A valine on one helix of the stress-response A/B barrel domain-containing protein lay at the centre of the site studied here, with acidic residues on one side and a hydrophobic patch on the other. The binder was a 121-residue nanobody, numbered sequentially along its chain. All structures and binding effects were computed, and experiments might show something different.

Target sequence: MSANLSASLRHVVLFAFKDAAGADEIDAIASDFATLKNAIPAVAGFEWGTNVSPEGLNQGFTHCFTLSFRSVEDRDAYLVHPEHQRFVSTLGGLLEKSLVIDYWAQEE

Starting nanobody: QVQLVETGGGLVQPGGSLRLSCAASGFTVRILFSGWARQVPGKGLEWVSYIKEGGSIYYQDSVKGRFTISRDNAKSTVYLQMNSLKPEDTAVYYCATLSLYEDLPFPTASWGQGTQVTVSS

Structure prediction before any mutation:
């Protein structure tokens, strides 16, 4: 995969969930987020996982989703896409907080 | 949420000009970006041009130098001046925004109903 020039824009999303959010609801959110890579052509790459850092510095964030885009325009198309908007509407009262960082992957 | 109304489409000869307008109405919002996408027959939806909150502007390569996007914040309106139109510019043009609302946890997209632009001799 020639990912460096073709998909180097990263969109990193961290979630922290409210204590009242159940494990099944949280798992459903992660699964639903994963479907967006197939529903939205602009998404060039997608991976996610849960915190396994032993340092205790995650500040309540437990889930990390990393999307890759080929351009700012593709990232912006993703943000306005109806499937993305549908997904966002499901997050409702389950999130305590989120953190989003977009960056161009630095080579070398 | 923001409602968007496009105007200014129509039939025009090659080499002609059109000016599209997108009027936003509704609750007070912070608009992160706004602009124009088009649905070309036989192709998917593609960005034509948009303006970000900080003033950065995107133009698709095929329209650079011919199209100019501008914004009038006092009227909550975005314009697309389309000059030197070509048959390949024929499409339905949609206005779109990404906005922050006080009651919503994430930015929300709004789309207009679309306006037809036809460039034909």
């Amino acid at each position: 995969m020639s990912a460096n020039l073709s998909a180097s824009l990263r969109h990193v999303v961290l979630f922290a969930f409210k204590d009242a959010a159940g494990a099944d609801e949280i798992d459903a959110i992660a699964s639903d987020f994963a479907t967006l890579k197939n529903a939205i052509p602009a998404v060039a790459g997608f991976e996610w996982g849960t915190n396994v850092s032993p340092e205790g510095l995650n500040q309540g964030f437990t889930h990390c989703f990393t999307l890759s885009f080929r351009s700012v325009e593709d990232r912006d198309a993703y943000l306005v896409h109806p499937e993305h908007q549908r997904f966002v509407s499901t997050l409702g009262g389950l999130l305590e907080k989120s953190l989003v960082i977009d960056y161009w992957a630095q080579e070398e | 949420q923001v409602q968007l109304v496009e105007t200014g489409g129509g039939l025009v000869q090659p080499g002609g000009s059109l000016r599209l307008s997108c009027a936003a109405s509704g609750f007070t919002v912070r608009i992160l970006f706004s602009g124009w996408a088009r649905q070309v027959p036989g192709k998917g939806l593609e960005w034509v041009s948009y303006i970000k909150e900080g003033g950065s502007i995107y133009y698709q390569d095929s329209v650079k130098g011919r199209f100019t996007i501008s914004r009038d914040n006092a009227k909550s309106t975005v314009y697309l001046q389309m000059n030197s139109l070509k048959p390949e510019d024929t499409a339905v043009y949609y206005c779109a925004t990404l906005s922050l609302y006080e009651d919503l946890p994430f930015p929300t997209a709004s789309w207009g109903q679309g306006t037809q632009v036809t460039v034909s001799s």

In the starting model, the target's V80 was surrounded by binder F33 (CDR1), L98 and A109 (CDR3), and the framework residues W47 and W111. From CDR2, Y50 hydrogen-bonded to target D76, K52 formed a salt bridge with the same aspartate, and Y58 lay against target E73. Binder F106 (CDR3) occupied the hydrophobic patch. Each mutant was made from the current lead, initially this starting design, and compared with it.

Predicted affinity fell sharply with F33Y+Y50V+L98E, and the mutant could not be placed reliably on the target. L98E put a charge where leucine had met target L79 and V80, a plausible cost. However, Y50V also removed the hydroxyl bonded to target D76 and F33Y added one nearby, so no single cause was established.

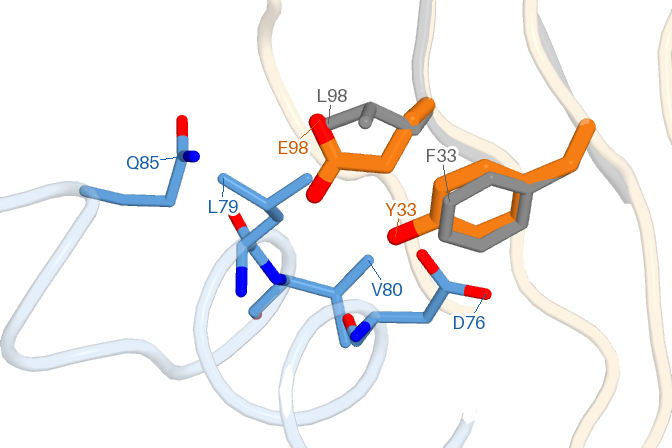
L98E and F33Y, overlaid on the earlier pose near target D76, L79, V80 and Q85, with old side chains gray, new ones orange and target residues blue. Dashes in these pictures mark polar contacts in a single prediction; the text counts only contacts that most of the models share.

L98W+F106S was predicted to be severely damaging, leaving the binding mode uncertain. Binder F106 had touched target F15, V88, L91, L95 and S98, a largely nonpolar surface that serine is too small to cover. Tryptophan may also have been too bulky for the leucine's place beside target L79 and V80.

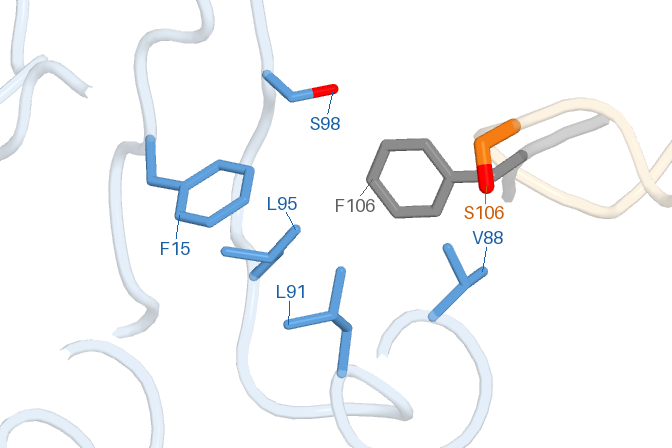
F106S overlaid on the earlier pose, with target F15, V88, L91, L95 and S98.

With Y58L+A109R, the modelled interaction became much weaker and no dependable complex emerged. Binder A109 had rested against target V80 while making a backbone hydrogen bond to target Q85, a close approach that probably left little room for arginine. The ring against target E73 was removed at the same time.

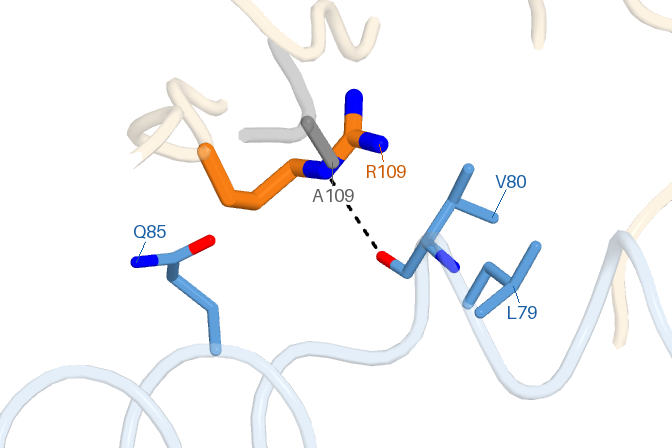
A109R with target L79, V80 and Q85.

T108P, in CDR3, was predicted to destabilize the complex greatly. The threonine had only grazed target Q85, and the mutant's placement was uncertain. Proline lacks an amide hydrogen and restricts the backbone, so it may have distorted the loop between binder F106 and A109.

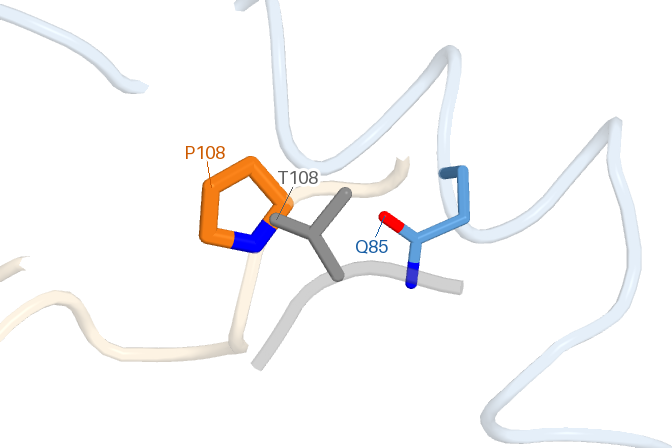
T108P with target Q85.

Predicted affinity was also far lower for T97P, which gave no trustworthy pose. Binder T97, at the base of CDR3, had made only marginal contact with target V80. A backbone disturbance that displaced the neighbouring binder L98 seemed more likely than the loss of that contact.

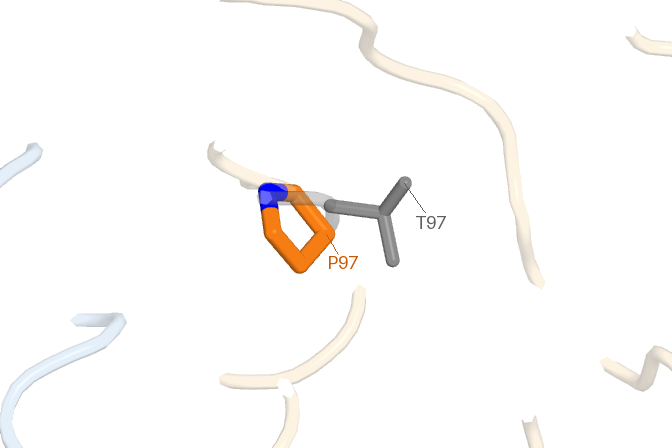
T97P overlaid on the earlier pose, with no target residue near enough to be drawn.

F33Y+Y58D+T97N caused a large drop in predicted affinity, with no reliable docking. Y58D replaced the ring beside target E73 with a negative charge, which could have repelled the glutamate. The other substitutions altered residues near target V80, and their effects could not be separated.

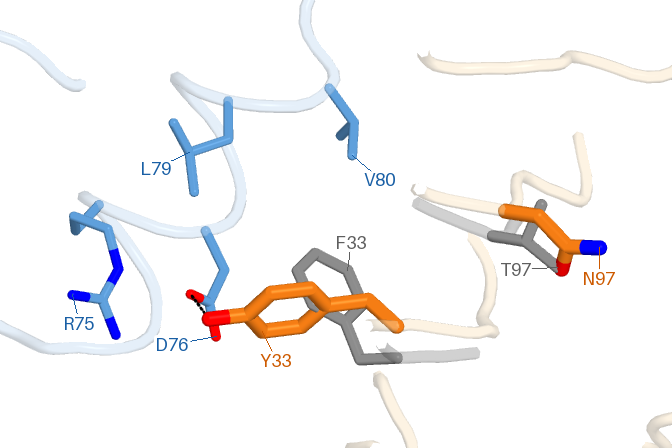
F33Y and T97N with target R75, D76, L79 and V80.

Predicted affinity rose with G54S, and this mutant became the current lead. Neither glycine nor serine at this CDR2 position touched the target consistently, although binder W47 gained a contact with target D76. Serine may have limited the loop's flexibility, but the contacts offered no direct explanation.

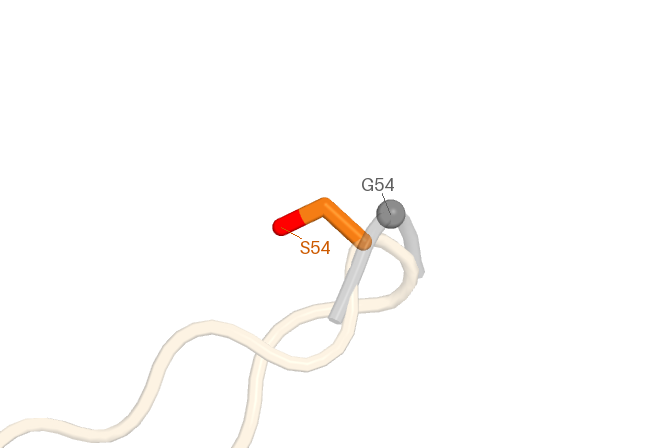
G54S, with no target residue within drawing range.

F33H+P107H, made on the new lead, greatly weakened the modelled interaction and left its geometry unresolved. Binder F33 had covered target D76 and V80, which the smaller, more polar histidine ring might do less well. P107, in CDR3, had merely brushed target Q85 but could have mattered for loop shape.

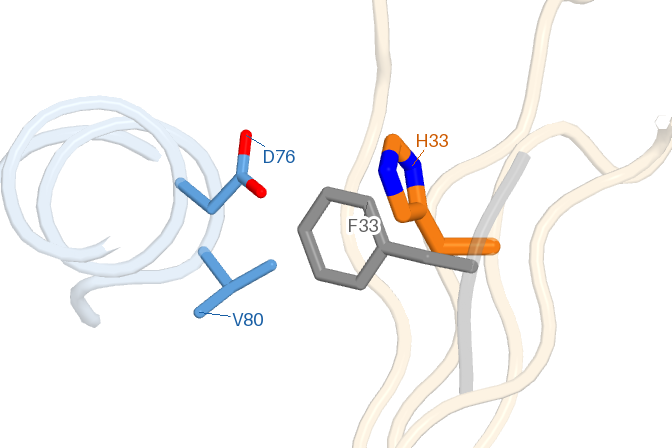
F33H with target D76 and V80.

P107L was predicted to be highly damaging, and no credible pose was obtained. Because the proline had so little contact with target Q85, the loss probably arose within the binder, where its ring may have helped to orient the adjacent F106.

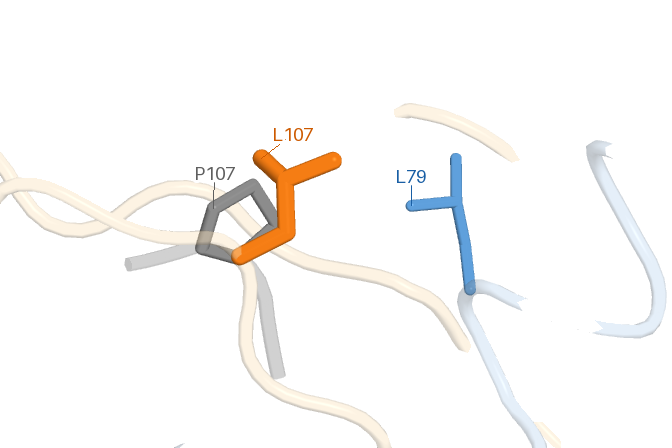
P107L with target L79.

For P107H alone, predicted affinity was lower, though a bound pose was retained. The slight contact at this position moved from target Q85 to V88. Binder P105 gained a contact with target L95 and a backbone hydrogen bond to target S98, while binder W47 lost touch with target E73, suggesting a shifted binder. The milder loss implied that F33H had contributed to the earlier double mutant's decline.

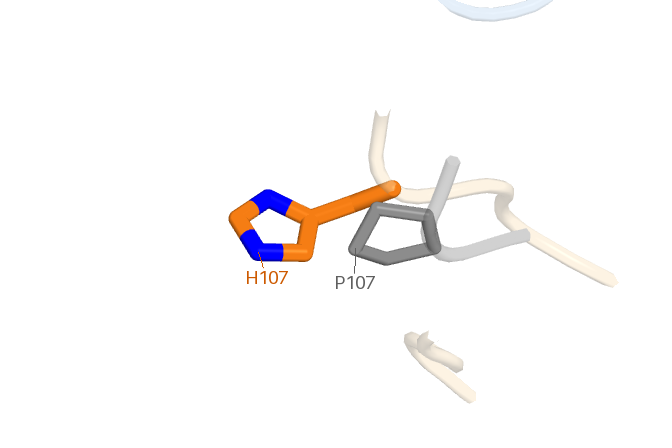
P107H, with no target residue close enough to appear.

A109Y strongly destabilized the predicted complex, whose arrangement became uncertain. Alanine had fitted directly against target V80, and a tyrosine ring probably could not be accommodated there. This single substitution supported the steric explanation proposed for A109R.

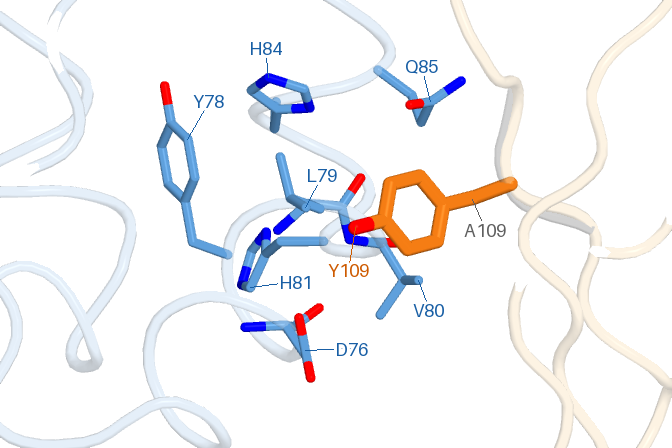
A109Y overlaid on the earlier pose, with target residues including L79, V80, H81, H84 and Q85.

The modelled interaction was much weaker with L98H+T108S+A109V, and no pose could be trusted. Histidine brought polarity to the contact with target L79 and V80, valine added branching where alanine had met that same V80, and serine trimmed a residue at the edge of target Q85. Any of them could have contributed.

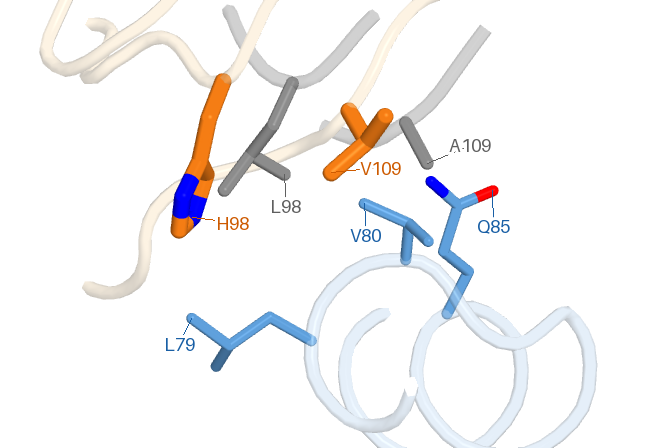
A109V and L98H with target L79, V80 and Q85.

Y50V+Y58F+F106Y was predicted to be advantageous, and all three substitutions were carried forward. Binder Y50 had contacted target E73 and hydrogen-bonded to target D76, whereas valine only skimmed D76. F58 kept the contact with target E73, and Y106 retained target V88 and L91 but lost L95. The listed losses did not explain the gain, but they showed that the hydrogen bond was dispensable in this combination.

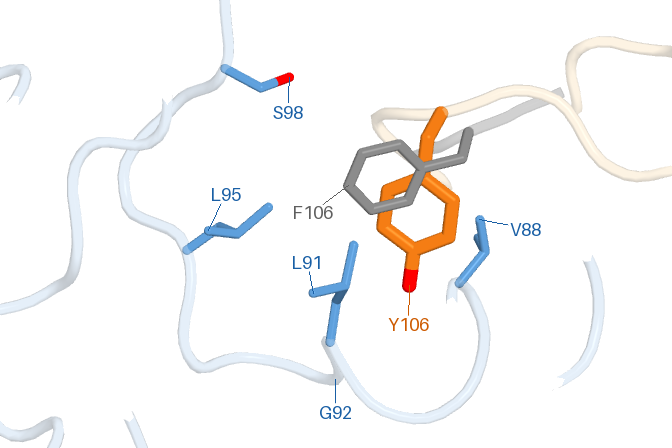
F106Y with target V88, L91, G92, L95 and S98.

The reversion V50Y lowered predicted affinity substantially. Tyrosine lay against target D76 again, without its former hydrogen bond, and binder P105 gained a backbone hydrogen bond to target S98. Binder W47, however, lost its contacts with target E73 and D76, including a hydrogen bond to the E73 backbone. In this background, the smaller valine apparently let the framework tryptophan settle against the helix.

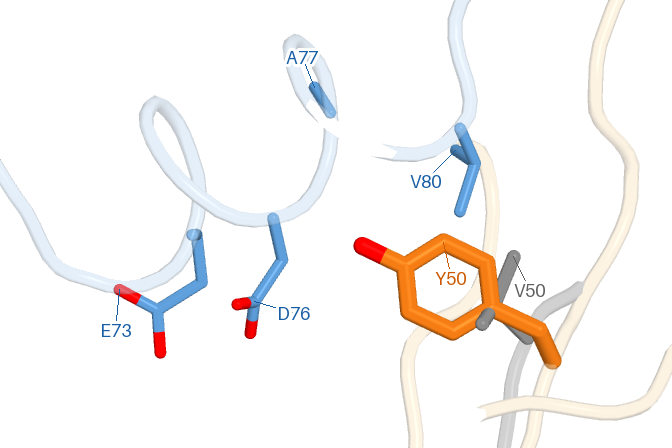
V50Y with target E73, D76, A77 and V80, the old binder overlaid on the new pose.

Predicted affinity dropped steeply with F58R+L98I+Y106W, and the binder had no well-defined placement. Arginine might have paired with target E73, but it replaced the flat ring that had rested there. Isoleucine changed the shape presented to target L79 and V80, and tryptophan may have overfilled the space by target V88 and L91.

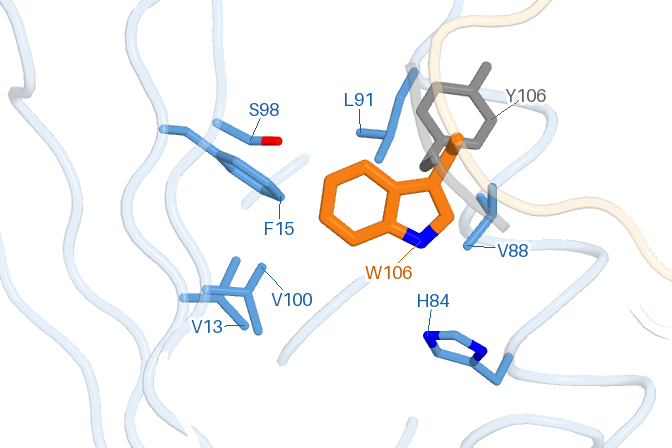
Y106W with target residues including F15, H84, V88, L91 and S98.

V50L+K52R+L98G was predicted to destabilize the complex severely and yielded no convincing pose. Glycine removed the side chain that had met target L79 and V80, while leucine added bulk near target D76. Arginine preserved the charge of binder K52, but may have fitted less well between its salt-bridge partner, target D76, and the positively charged target R75.

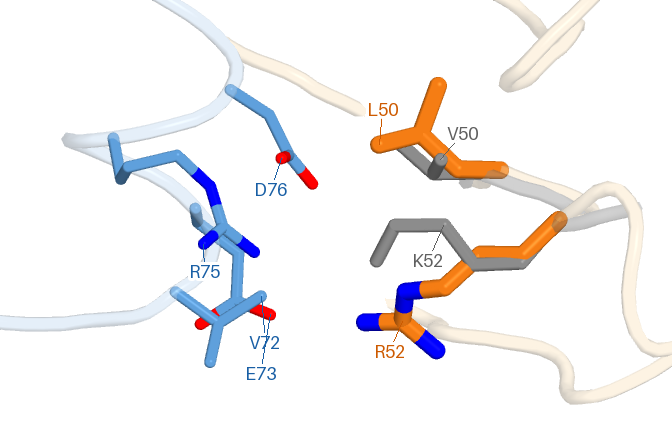
K52R and V50L overlaid on the earlier pose, with target V72, E73, R75 and D76.

F58Y was predicted to be tolerated, with essentially no change, and the current lead kept its phenylalanine. Both rings lay against target E73, so the hydroxyl appeared unimportant. Together with the V50Y result, this pointed to Y50V as a main contributor to the earlier triple mutant's gain.

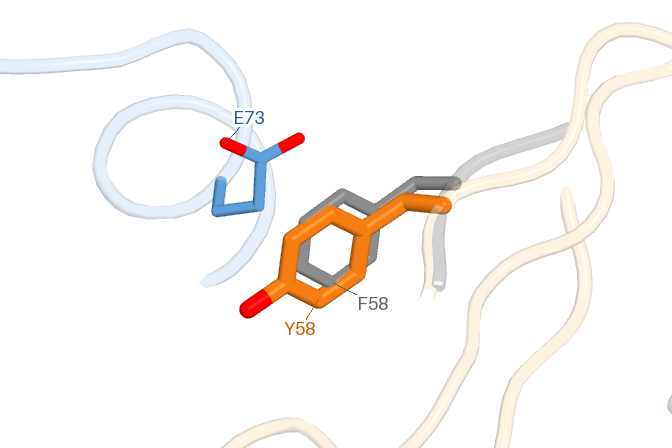
F58Y with target E73.

With Y106F+T108R, the modelled interaction grew stronger, and this mutant became the current lead. The restored phenylalanine reached target L95 and S98 as well as V88 and L91, consistent with a nonpolar ring suiting that patch. Arginine extended the light contact at binder position 108 from target Q85 to V88 and S89. Neither substitution was tested alone, so the credit could not be divided.

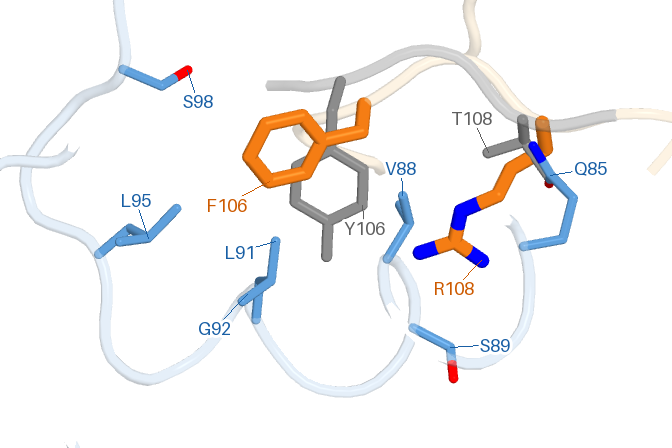
Y106F and T108R with target Q85, V88, S89, L91, G92, L95 and S98.

F33S reduced predicted affinity drastically, leaving no reliable model of the complex. Phenylalanine had spanned target D76 and V80, and serine presumably left a gap at the centre of the interface. This single substitution gave the clearest evidence that the ring mattered.

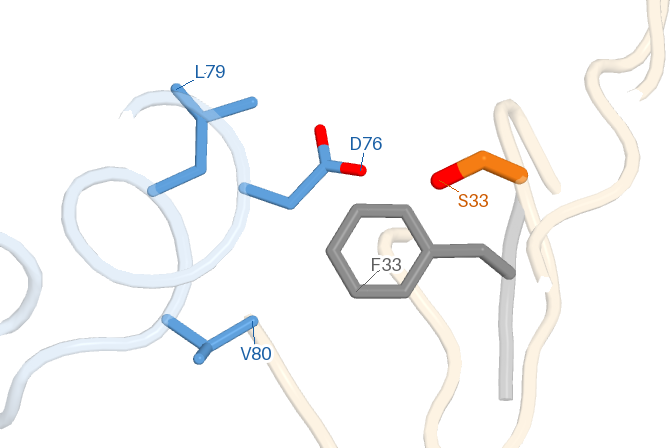
F33S with target D76, L79 and V80.

The best design overall was the Y106F+T108R mutant, which differed from the starting nanobody by Y50V+G54S+Y58F+T108R. Its predicted affinity was far higher than at the start, and its interface was modelled with confidence.

Final nanobody: QVQLVETGGGLVQPGGSLRLSCAASGFTVRILFSGWARQVPGKGLEWVSVIKESGSIFYQDSVKGRFTISRDNAKSTVYLQMNSLKPEDTAVYYCATLSLYEDLPFPRASWGQGTQVTVSS

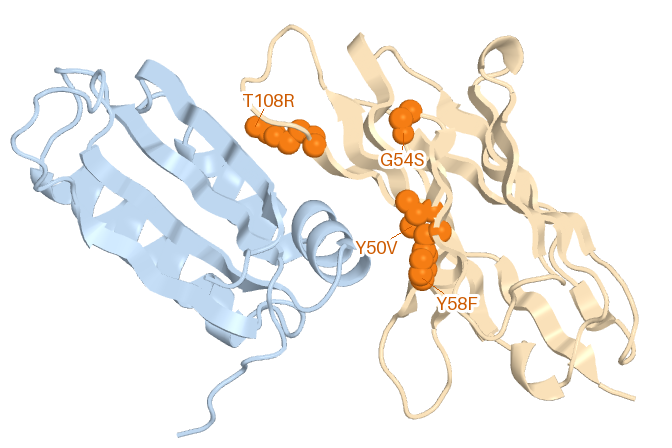
The whole final complex, with the target pale blue, the binder pale orange and side chains that differ from the start shown as orange spheres.

Overall, the predictions favored a close, nonpolar enclosure of target V80 by binder F33, W47, L98, A109 and W111, with W111 also hydrogen-bonding to the valine's backbone. Position 33 did best with phenylalanine, and position 109 with a small alanine whose backbone could bond to target Q85. Every mutant that replaced L98 fared much worse, although each carried other substitutions.

At target E73 and D76, the models favored a small valine at binder position 50, which apparently made room for W47, and either phenylalanine or tyrosine at 58. Binder K52 supplied the salt bridge to D76 in both the starting and final designs. At the patch formed by target V88, L91 and L95, phenylalanine at binder position 106 gave wider coverage than tyrosine, and arginine was accommodated alongside it at 108. Serine was preferred to glycine at 54, away from the interface.

The predictions argued against bulk at binder positions 50 and 109, a small polar residue at 33, proline at 97 or 108, and replacement of P107. They also favored caution with CDR3 residues that made little contact with the target, since these may have held the main contact residues in place.